# A minibinder against a helical surface of glutamyl-tRNA amidotransferase

The target is a protein from Bacilli described as glutamyl-tRNA amidotransferase, and its sequence here may represent a single domain. The site is largely helical, with phenylalanine, leucine and methionine side chains set among many lysines and a few acidic residues.

Target sequence: MLKTEVFEQLKKAMKEKDILAKGVLTLLKSALDLAEKEKGAALTAEEEIAIVNREVKQTNQALEGAQKAERADLIEKEEAKLVLLKSFLPKQLSEQEIAEKLVAAGVEKGMNMGAAMKIAKPLLSGQAEGAVISKVVKSIIA

Starting minibinder, 65 residues long: SPEYSPEDVALLGMLALAGPPAEGRRWMRELLKEVRPGSEQARIVRRYIAMLDEMVRLDEARRNQ

The two are predicted to dock like this:
Amino acid sequence: MLKTEVFEQLKKAMKEKDILAKGVLTLLKSALDLAEKEKGAALTAEEEIAIVNREVKQTNQALEGAQKAERADLIEKEEAKLVLLKSFLPKQLSEQEIAEKLVAAGVEKGMNMGAAMKIAKPLLSGQAEGAVISKVVKSIIA
Amino acid sequence: SPEYSPEDVALLGMLALAGPPAEGRRWMRELLKEVRPGSEQARIVRRYIAMLDEMVRLDEARRNQ
């Protein structure tokens, strides 16, 4: 499913001579195959999304470095990578939606961060980035 | 006209070999429909399909003992 979309987008990038997209999609395909090989079975949709989110996290880190170096050329490149990678993710929950789910699941003011994240991660897996989950959890328990 | 280069179809073939053989074979059969018959690209794609066919047969034999 996700690998099929990645393959179709790779073919498109080749016909369009989009070198940046070719590189990103080739690496993403390789990461998905490696994870599948290590698991010994097909990935679930949730596992595929986790791999895409890992790539997004690494690209955000590169973008942050490019911004600190004030390299407009690198900023543009990393932003383009982010747009492409995020296109493979389902629509993400808003911070308000995340907070509502966490409160309904028992996350409350004064709760230990570790205990709250133990509730939050399984509940929100695949629906929000870990950094966003952590941010919202911190705002609730403070 | 946006046509695949021989290098591009070779890369797609190598990526198809890296994953599950039946999945890669399906992708290369679809790609064959997008290349001009008799072209270098078509010959490359057919070569990868032949390799993937063999890998599928070997996987099936292993499952059946």

All structures and outcomes here are computed predictions, with no laboratory measurement behind them. Each trial is compared with the running best, initially the starting design, and its swaps are carried forward only if they improve on it.

## The contacts around target F7 and M14

Trial 1 combines L12→W and G19→R. Should these swaps be made, recognition of the target is predicted to deteriorate sharply. Binder L12, in the first helix, nestles among target F7, L10, K11 and M14, while loop residue G19 grazes target K29 and D33. The variant cannot be placed reliably on the target. Tryptophan may overfill the leucine's space, or arginine may disturb the loop, but the effects cannot be separated.

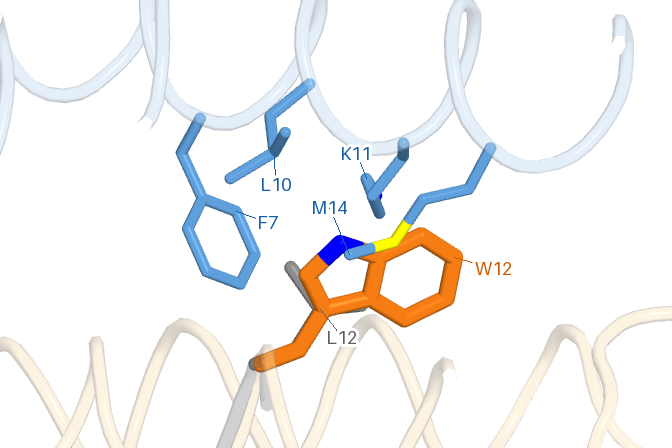
L12→W, overlaid on the earlier pose, with the old side chain gray, the new one orange and target F7, L10, K11 and M14 blue. Here and below, any dashes link polar atoms that lie close in one sampled model; the text counts only contacts that most of the models share.

Trial 2 makes W27→P, which as a variant of the running best is a weaker predicted binder. Binder W27 extends from the second helix to lie against target K3, F7 and K29. Proline removes the aromatic rings and a backbone hydrogen-bond donor, possibly harming both packing and helix, and no dependable complex emerges.

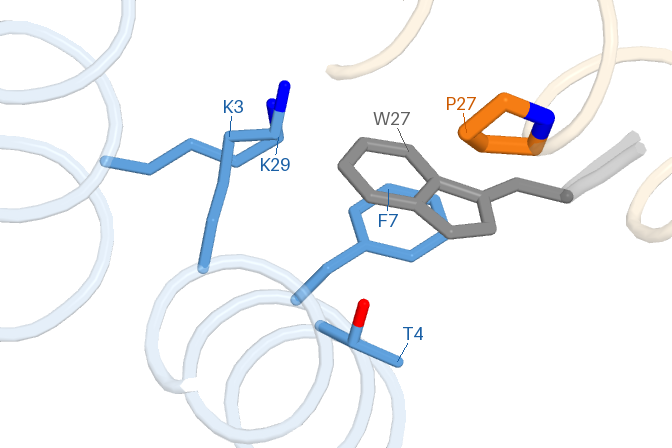
W27→P beside target K3, T4, F7 and K29.

In trial 3, the sequence containing W27→L is expected to bind more loosely. Leucine suits a helix and is hydrophobic, yet the binder's placement becomes uncertain. In this design, those properties apparently cannot replace the tryptophan's contact with target F7 and the nearby lysines.

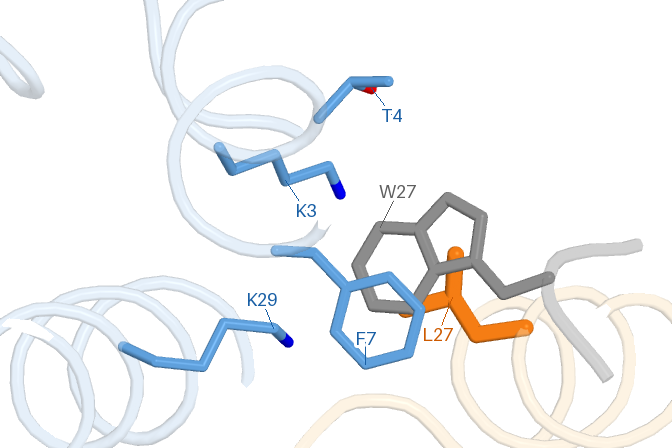
W27→L with target K3, T4, F7 and K29.

Under Y4→Q, in trial 4, the modelled interface becomes weaker. Binder Y4, in the opening loop, rests against target K11, M14 and K15. An aromatic ring can cover methionine and the hydrocarbon stems of lysines, which glutamine probably does less well, although the variant's contacts remain unresolved.

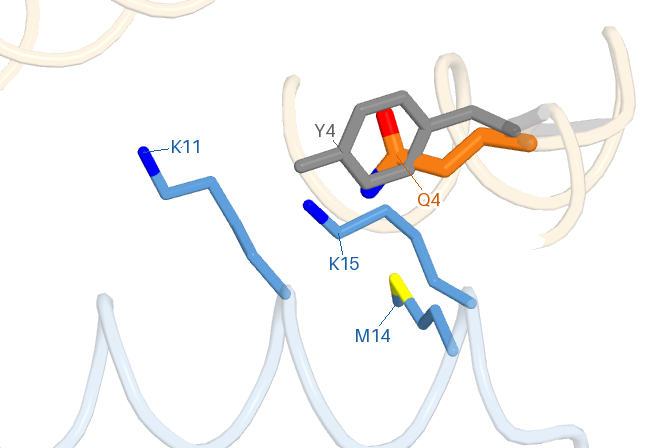
Y4→Q, overlaid on the earlier pose, near target K11, M14 and K15.

If W27→F is made, as in trial 5, binding is predicted to be far poorer. The packing against target K3, F7 and K29 gives way to an uncertain arrangement. Phenylalanine keeps an aromatic ring, so the contacts do not explain why the loss is so large.

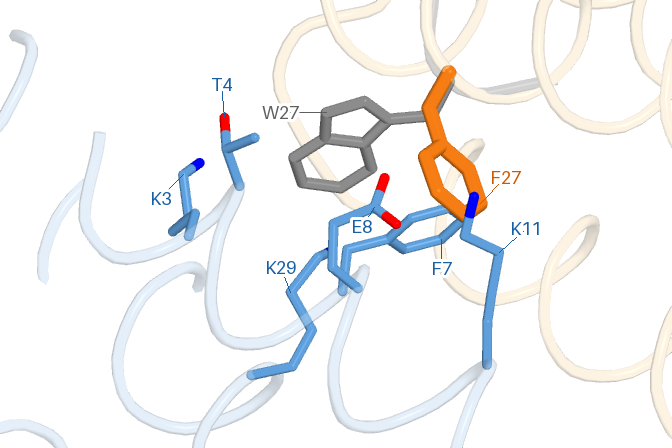
W27→F, overlaid on the earlier pose, among target K3, T4, F7, E8, K11 and K29.

Once D8→E and L12→Q are in the sequence, in trial 6, computed affinity is much lower. Binder D8, in the first helix, touches target M14 and forms a salt bridge with target K22. Glutamate keeps the charge but extends its reach, while glutamine brings a polar amide to the hydrophobic patch beneath binder L12. Either could account for the lack of a well-defined complex.

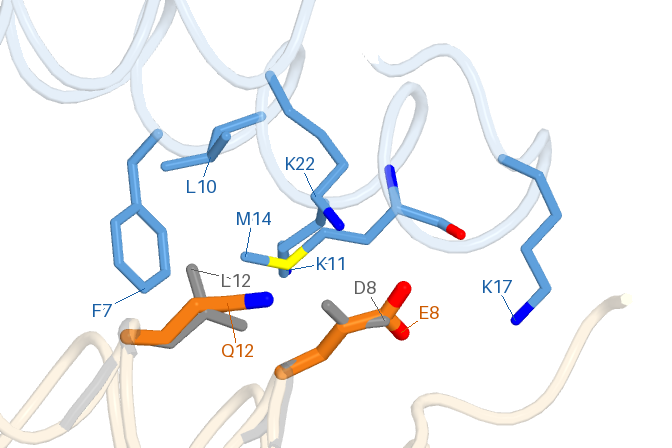
D8→E and L12→Q, overlaid on the earlier pose, with target F7, L10, K11, M14, K17 and K22.

## The turn beside target D33

Trial 7 makes G19→H, and predicted recognition of the target deteriorates. Binder G19 follows the first helix and only skims target K29 and D33. With histidine the binding geometry is unsettled, perhaps because a bulky ring fits this turn poorly.

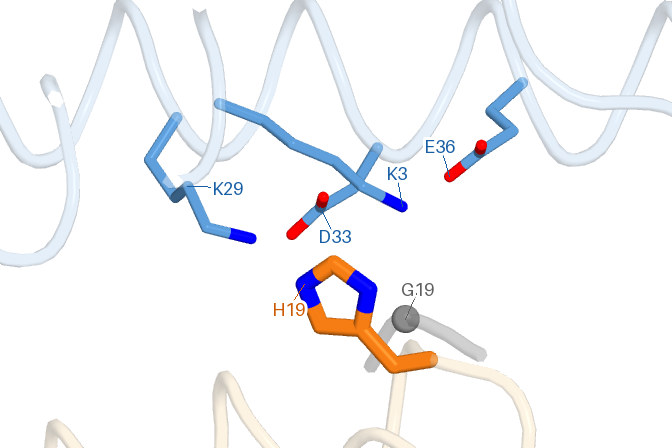
G19→H near target K3, K29, D33 and E36.

Trial 8 makes A18→G, which as a variant of the running best is a much stronger predicted binder. This residue, at the end of the binder's first helix, only brushes target D33 before and after, so contacts do not explain the gain. Glycine may let the helix turn more easily into the loop. The swap is carried forward.

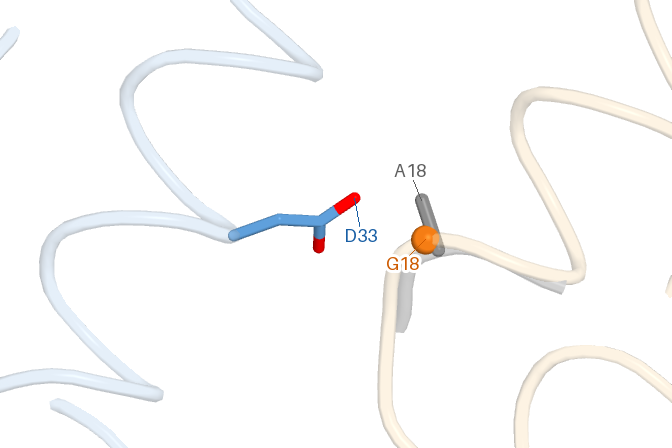
A18→G beside target D33.

## The binder's helices, on and off the interface

In trial 9, the sequence containing R25→K is expected to bind about as tightly as the running best. Neither side chain at this second-helix position keeps contact with the target, and both are positive. A contact between binder W27 and target T4 disappears without evident cost. The binder keeps R25.

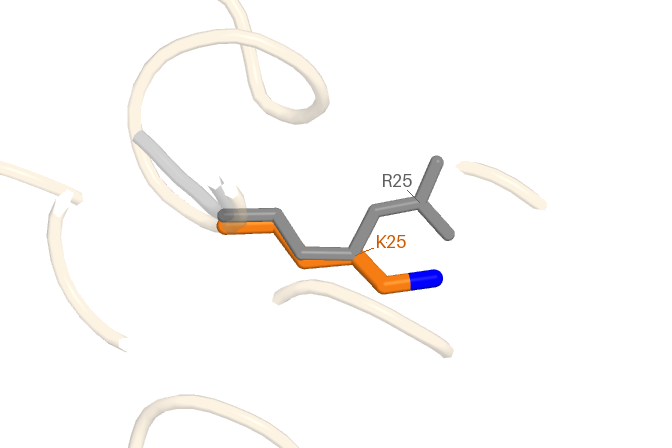
R25→K, with no target residue near enough to be drawn.

Under D8→E and L12→Y, in trial 10, the modelled interface becomes far weaker. The salt bridge to target K22 and the leucine's packing on target F7, L10, K11 and M14 can no longer be traced with confidence. Tyrosine may be the wrong shape for the patch, but the lengthened acid could also be responsible.

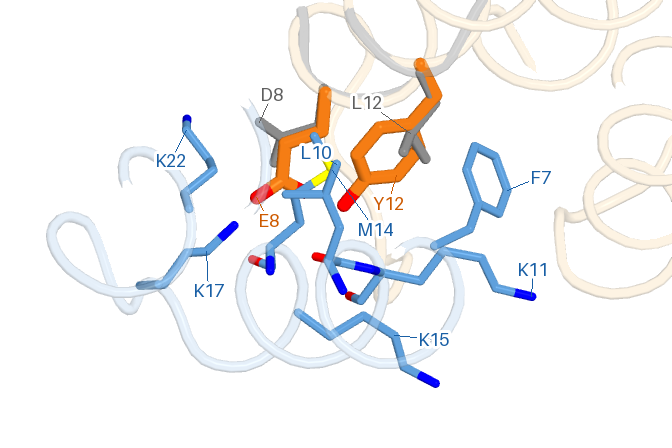
D8→E and L12→Y, overlaid on the earlier pose, with target F7, L10, K11, M14, K15, K17 and K22.

If R47→M is made, as in trial 11, binding is predicted to be better. Position 47 lies in the binder's third helix, where neither residue steadily touches the target. The benefit is presumably indirect, perhaps from better packing within the binder or less positive charge to repel a lysine-rich site. The swap joins A18→G in the running best.

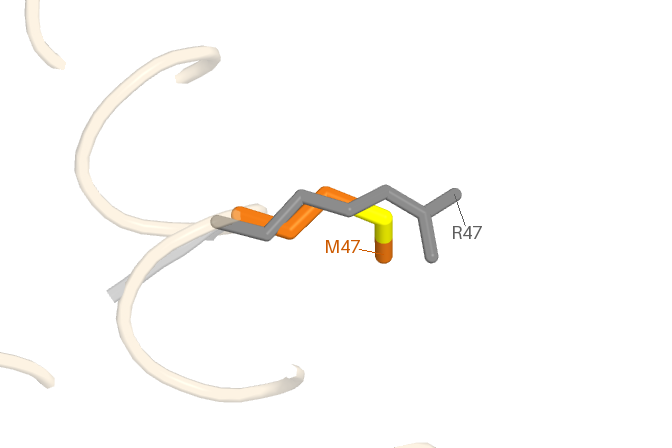
R47→M, with no target residue close enough to appear.

Once E34→R is in the sequence, in trial 12, computed affinity is much lower. Binder E34, in the second helix, forms salt bridges with target K11 and K15. Arginine reverses the charge, probably turning attraction into repulsion, and the binder finds no reliable seat on the target.

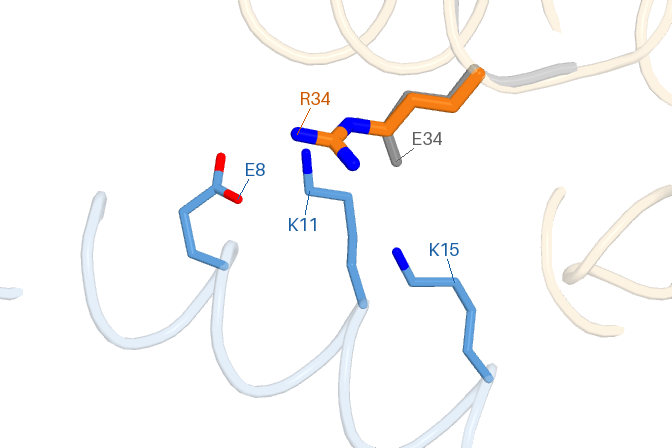
E34→R, overlaid on the earlier pose, facing target E8, K11 and K15.

## The surface between target F7 and K29

Trial 13 applies W27→F to the running best, which now carries G18 and M47, and recognition is predicted to continue essentially unaltered. Phenylalanine still lies against target K3 and F7, and meets T4 in place of K29. Binder E23 gains packing against target K3, while binder L12 and P20 lose theirs against target K11 and E36, respectively. The swap is not kept, but the contrast with trial 5 shows that its cost depends on the rest of the sequence.

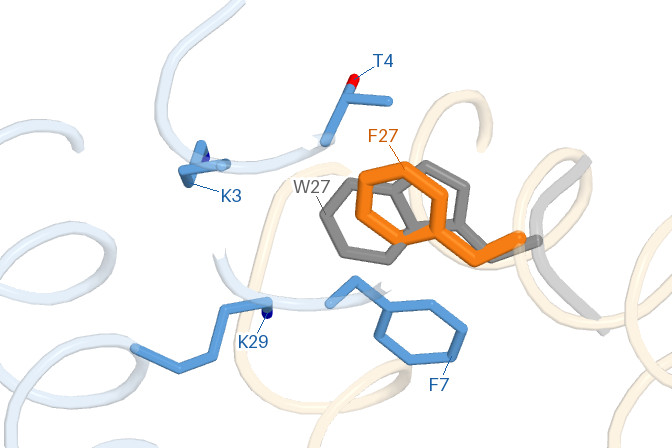
W27→F with target K3, T4, F7 and K29.

Trial 14 pairs G19→S with W27→N, and this variant of the running best is a stronger predicted binder. Where glycine only grazed target D33, the small serine hydrogen-bonds to target K29 and D33. Asparagine retains only the tryptophan's contact with target F7. Target K29 also gains a salt bridge with binder E23, while losing its packing and backbone hydrogen bond with binder L15. These new polar contacts may outweigh the lost packing, though neither swap can be credited alone. Both are carried forward.

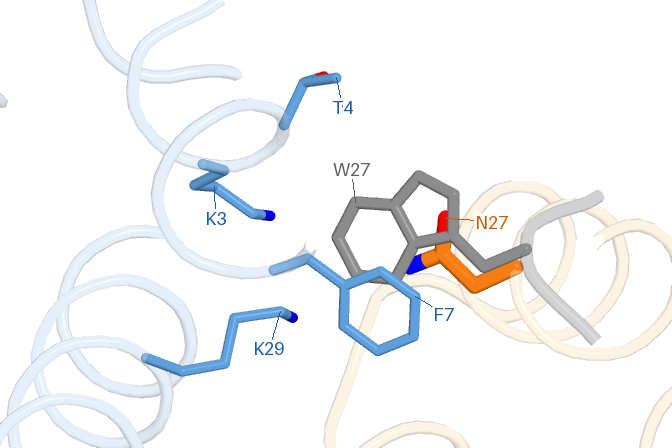
W27→N with target K3, T4, F7 and K29.

## The polar rim of the site

In trial 15, the sequence containing D8→V and L31→Y is expected to bind far more loosely. Valine cannot reproduce the salt bridge from binder D8 to target K22. Tyrosine adds bulk to the second helix, where binder L31 only just reaches target K11. The resulting complex is poorly defined, and this trial alone cannot apportion the loss.

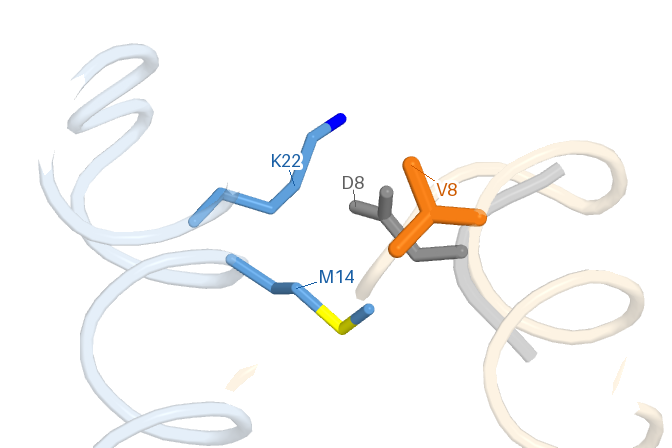
D8→V, overlaid on the earlier pose, beside target M14 and K22.

Under N27→Q, in trial 16, the modelled interface becomes weaker. The longer amide still touches target F7 and adds a hydrogen bond to target K29. However, binder E23 loses its salt bridge with that lysine while gaining packing on target K3, and binder L12 loses contact with target F7. The new hydrogen bond seems to come at the expense of more useful interactions.

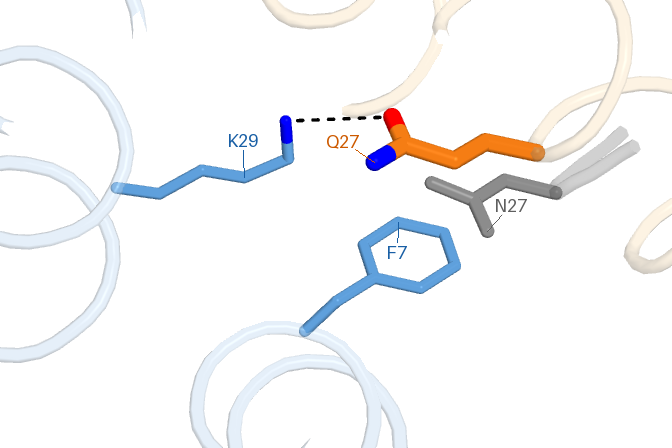
N27→Q with target F7 and K29.

If S1→A is made, as in trial 17, binding is predicted to be comparable. The binder's first residue makes only glancing contact with target K15, and alanine makes no lasting contact at all. The hydroxyl appears to contribute little, and the swap is not kept.

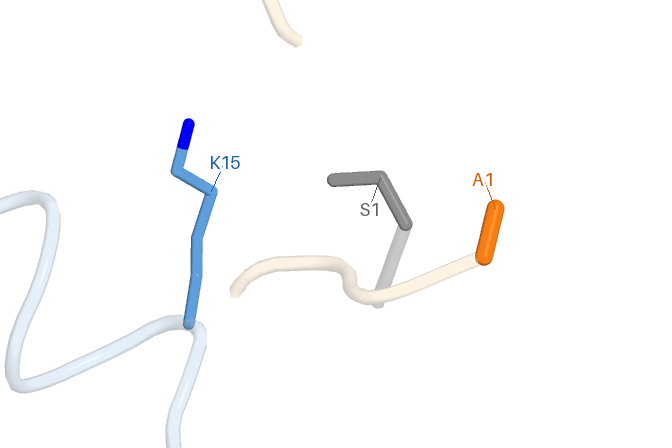
S1→A near target K15.

Once D8→V alone is in the sequence, in trial 18, computed affinity is much lower. Aspartate lies against target M14 and pairs with target K22, whereas the valine variant has no trustworthy placement. Loss of the salt bridge is a likely cause, perhaps compounded by valine's modest preference for helices. This swap is therefore enough to cause a large loss without the tyrosine of trial 15.

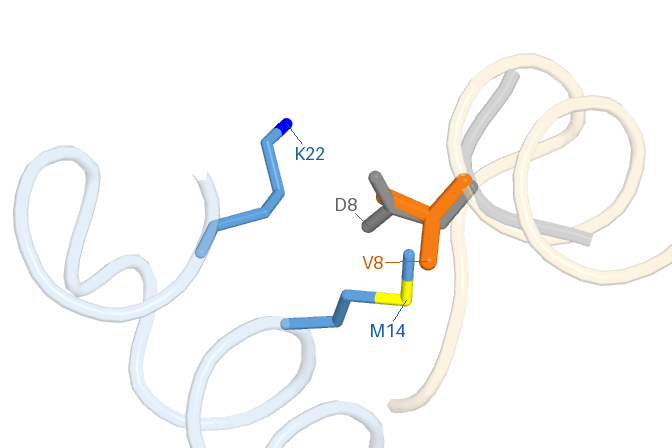
D8→V, overlaid on the earlier pose, with target M14 and K22.

## The interface as a whole

The best design overall carries A18→G, G19→S, W27→N and R47→M. It is predicted to bind far better than the start, and its interface is modelled with confidence.

Final sequence: SPEYSPEDVALLGMLALGSPPAEGRRNMRELLKEVRPGSEQARIVRMYIAMLDEMVRLDEARRNQ

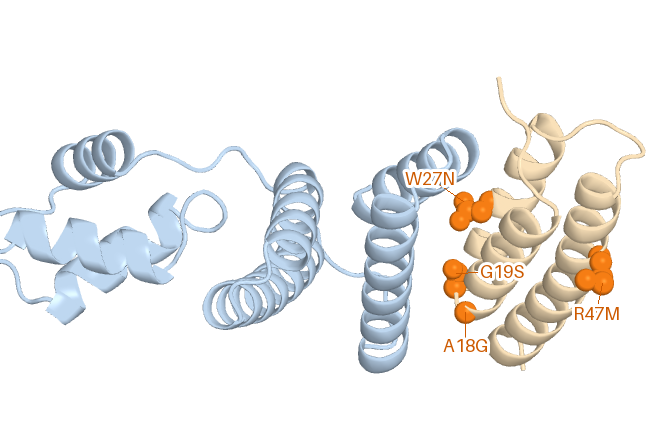
The whole final complex, with the target pale blue, the binder pale orange and the side chains that differ from the start as orange spheres.

The predictions favor a hydrophobic center flanked by acids that meet the target's lysines. Binder L12 covers target F7, L10, K11 and M14, supported by binder L11 on target M14 and binder L15 on target T26. The binder's aromatic Y4 spans target K11, M14 and K15. Among the binder's acids, D8 pairs with target K22, E34 with target K11 and K15, and E23 with target K3 and K29.

Near target K29 and D33, the predictions favor small binder residues, with glycine at 18 and a hydrogen-bonding serine at 19, the latter tested only together with asparagine at 27. The needs of position 27 depend on the surrounding sequence, but in the final setting asparagine is preferred to glutamine. Away from the interface, methionine is favored over arginine at binder position 47.

The binder changes to avoid, on these predictions, are valine at 8, a reversed charge at 34, glutamine in place of the ring at 4 and histidine at 19. Aromatic or polar replacements for binder L12 also look unfavorable, although each is seen only alongside another swap.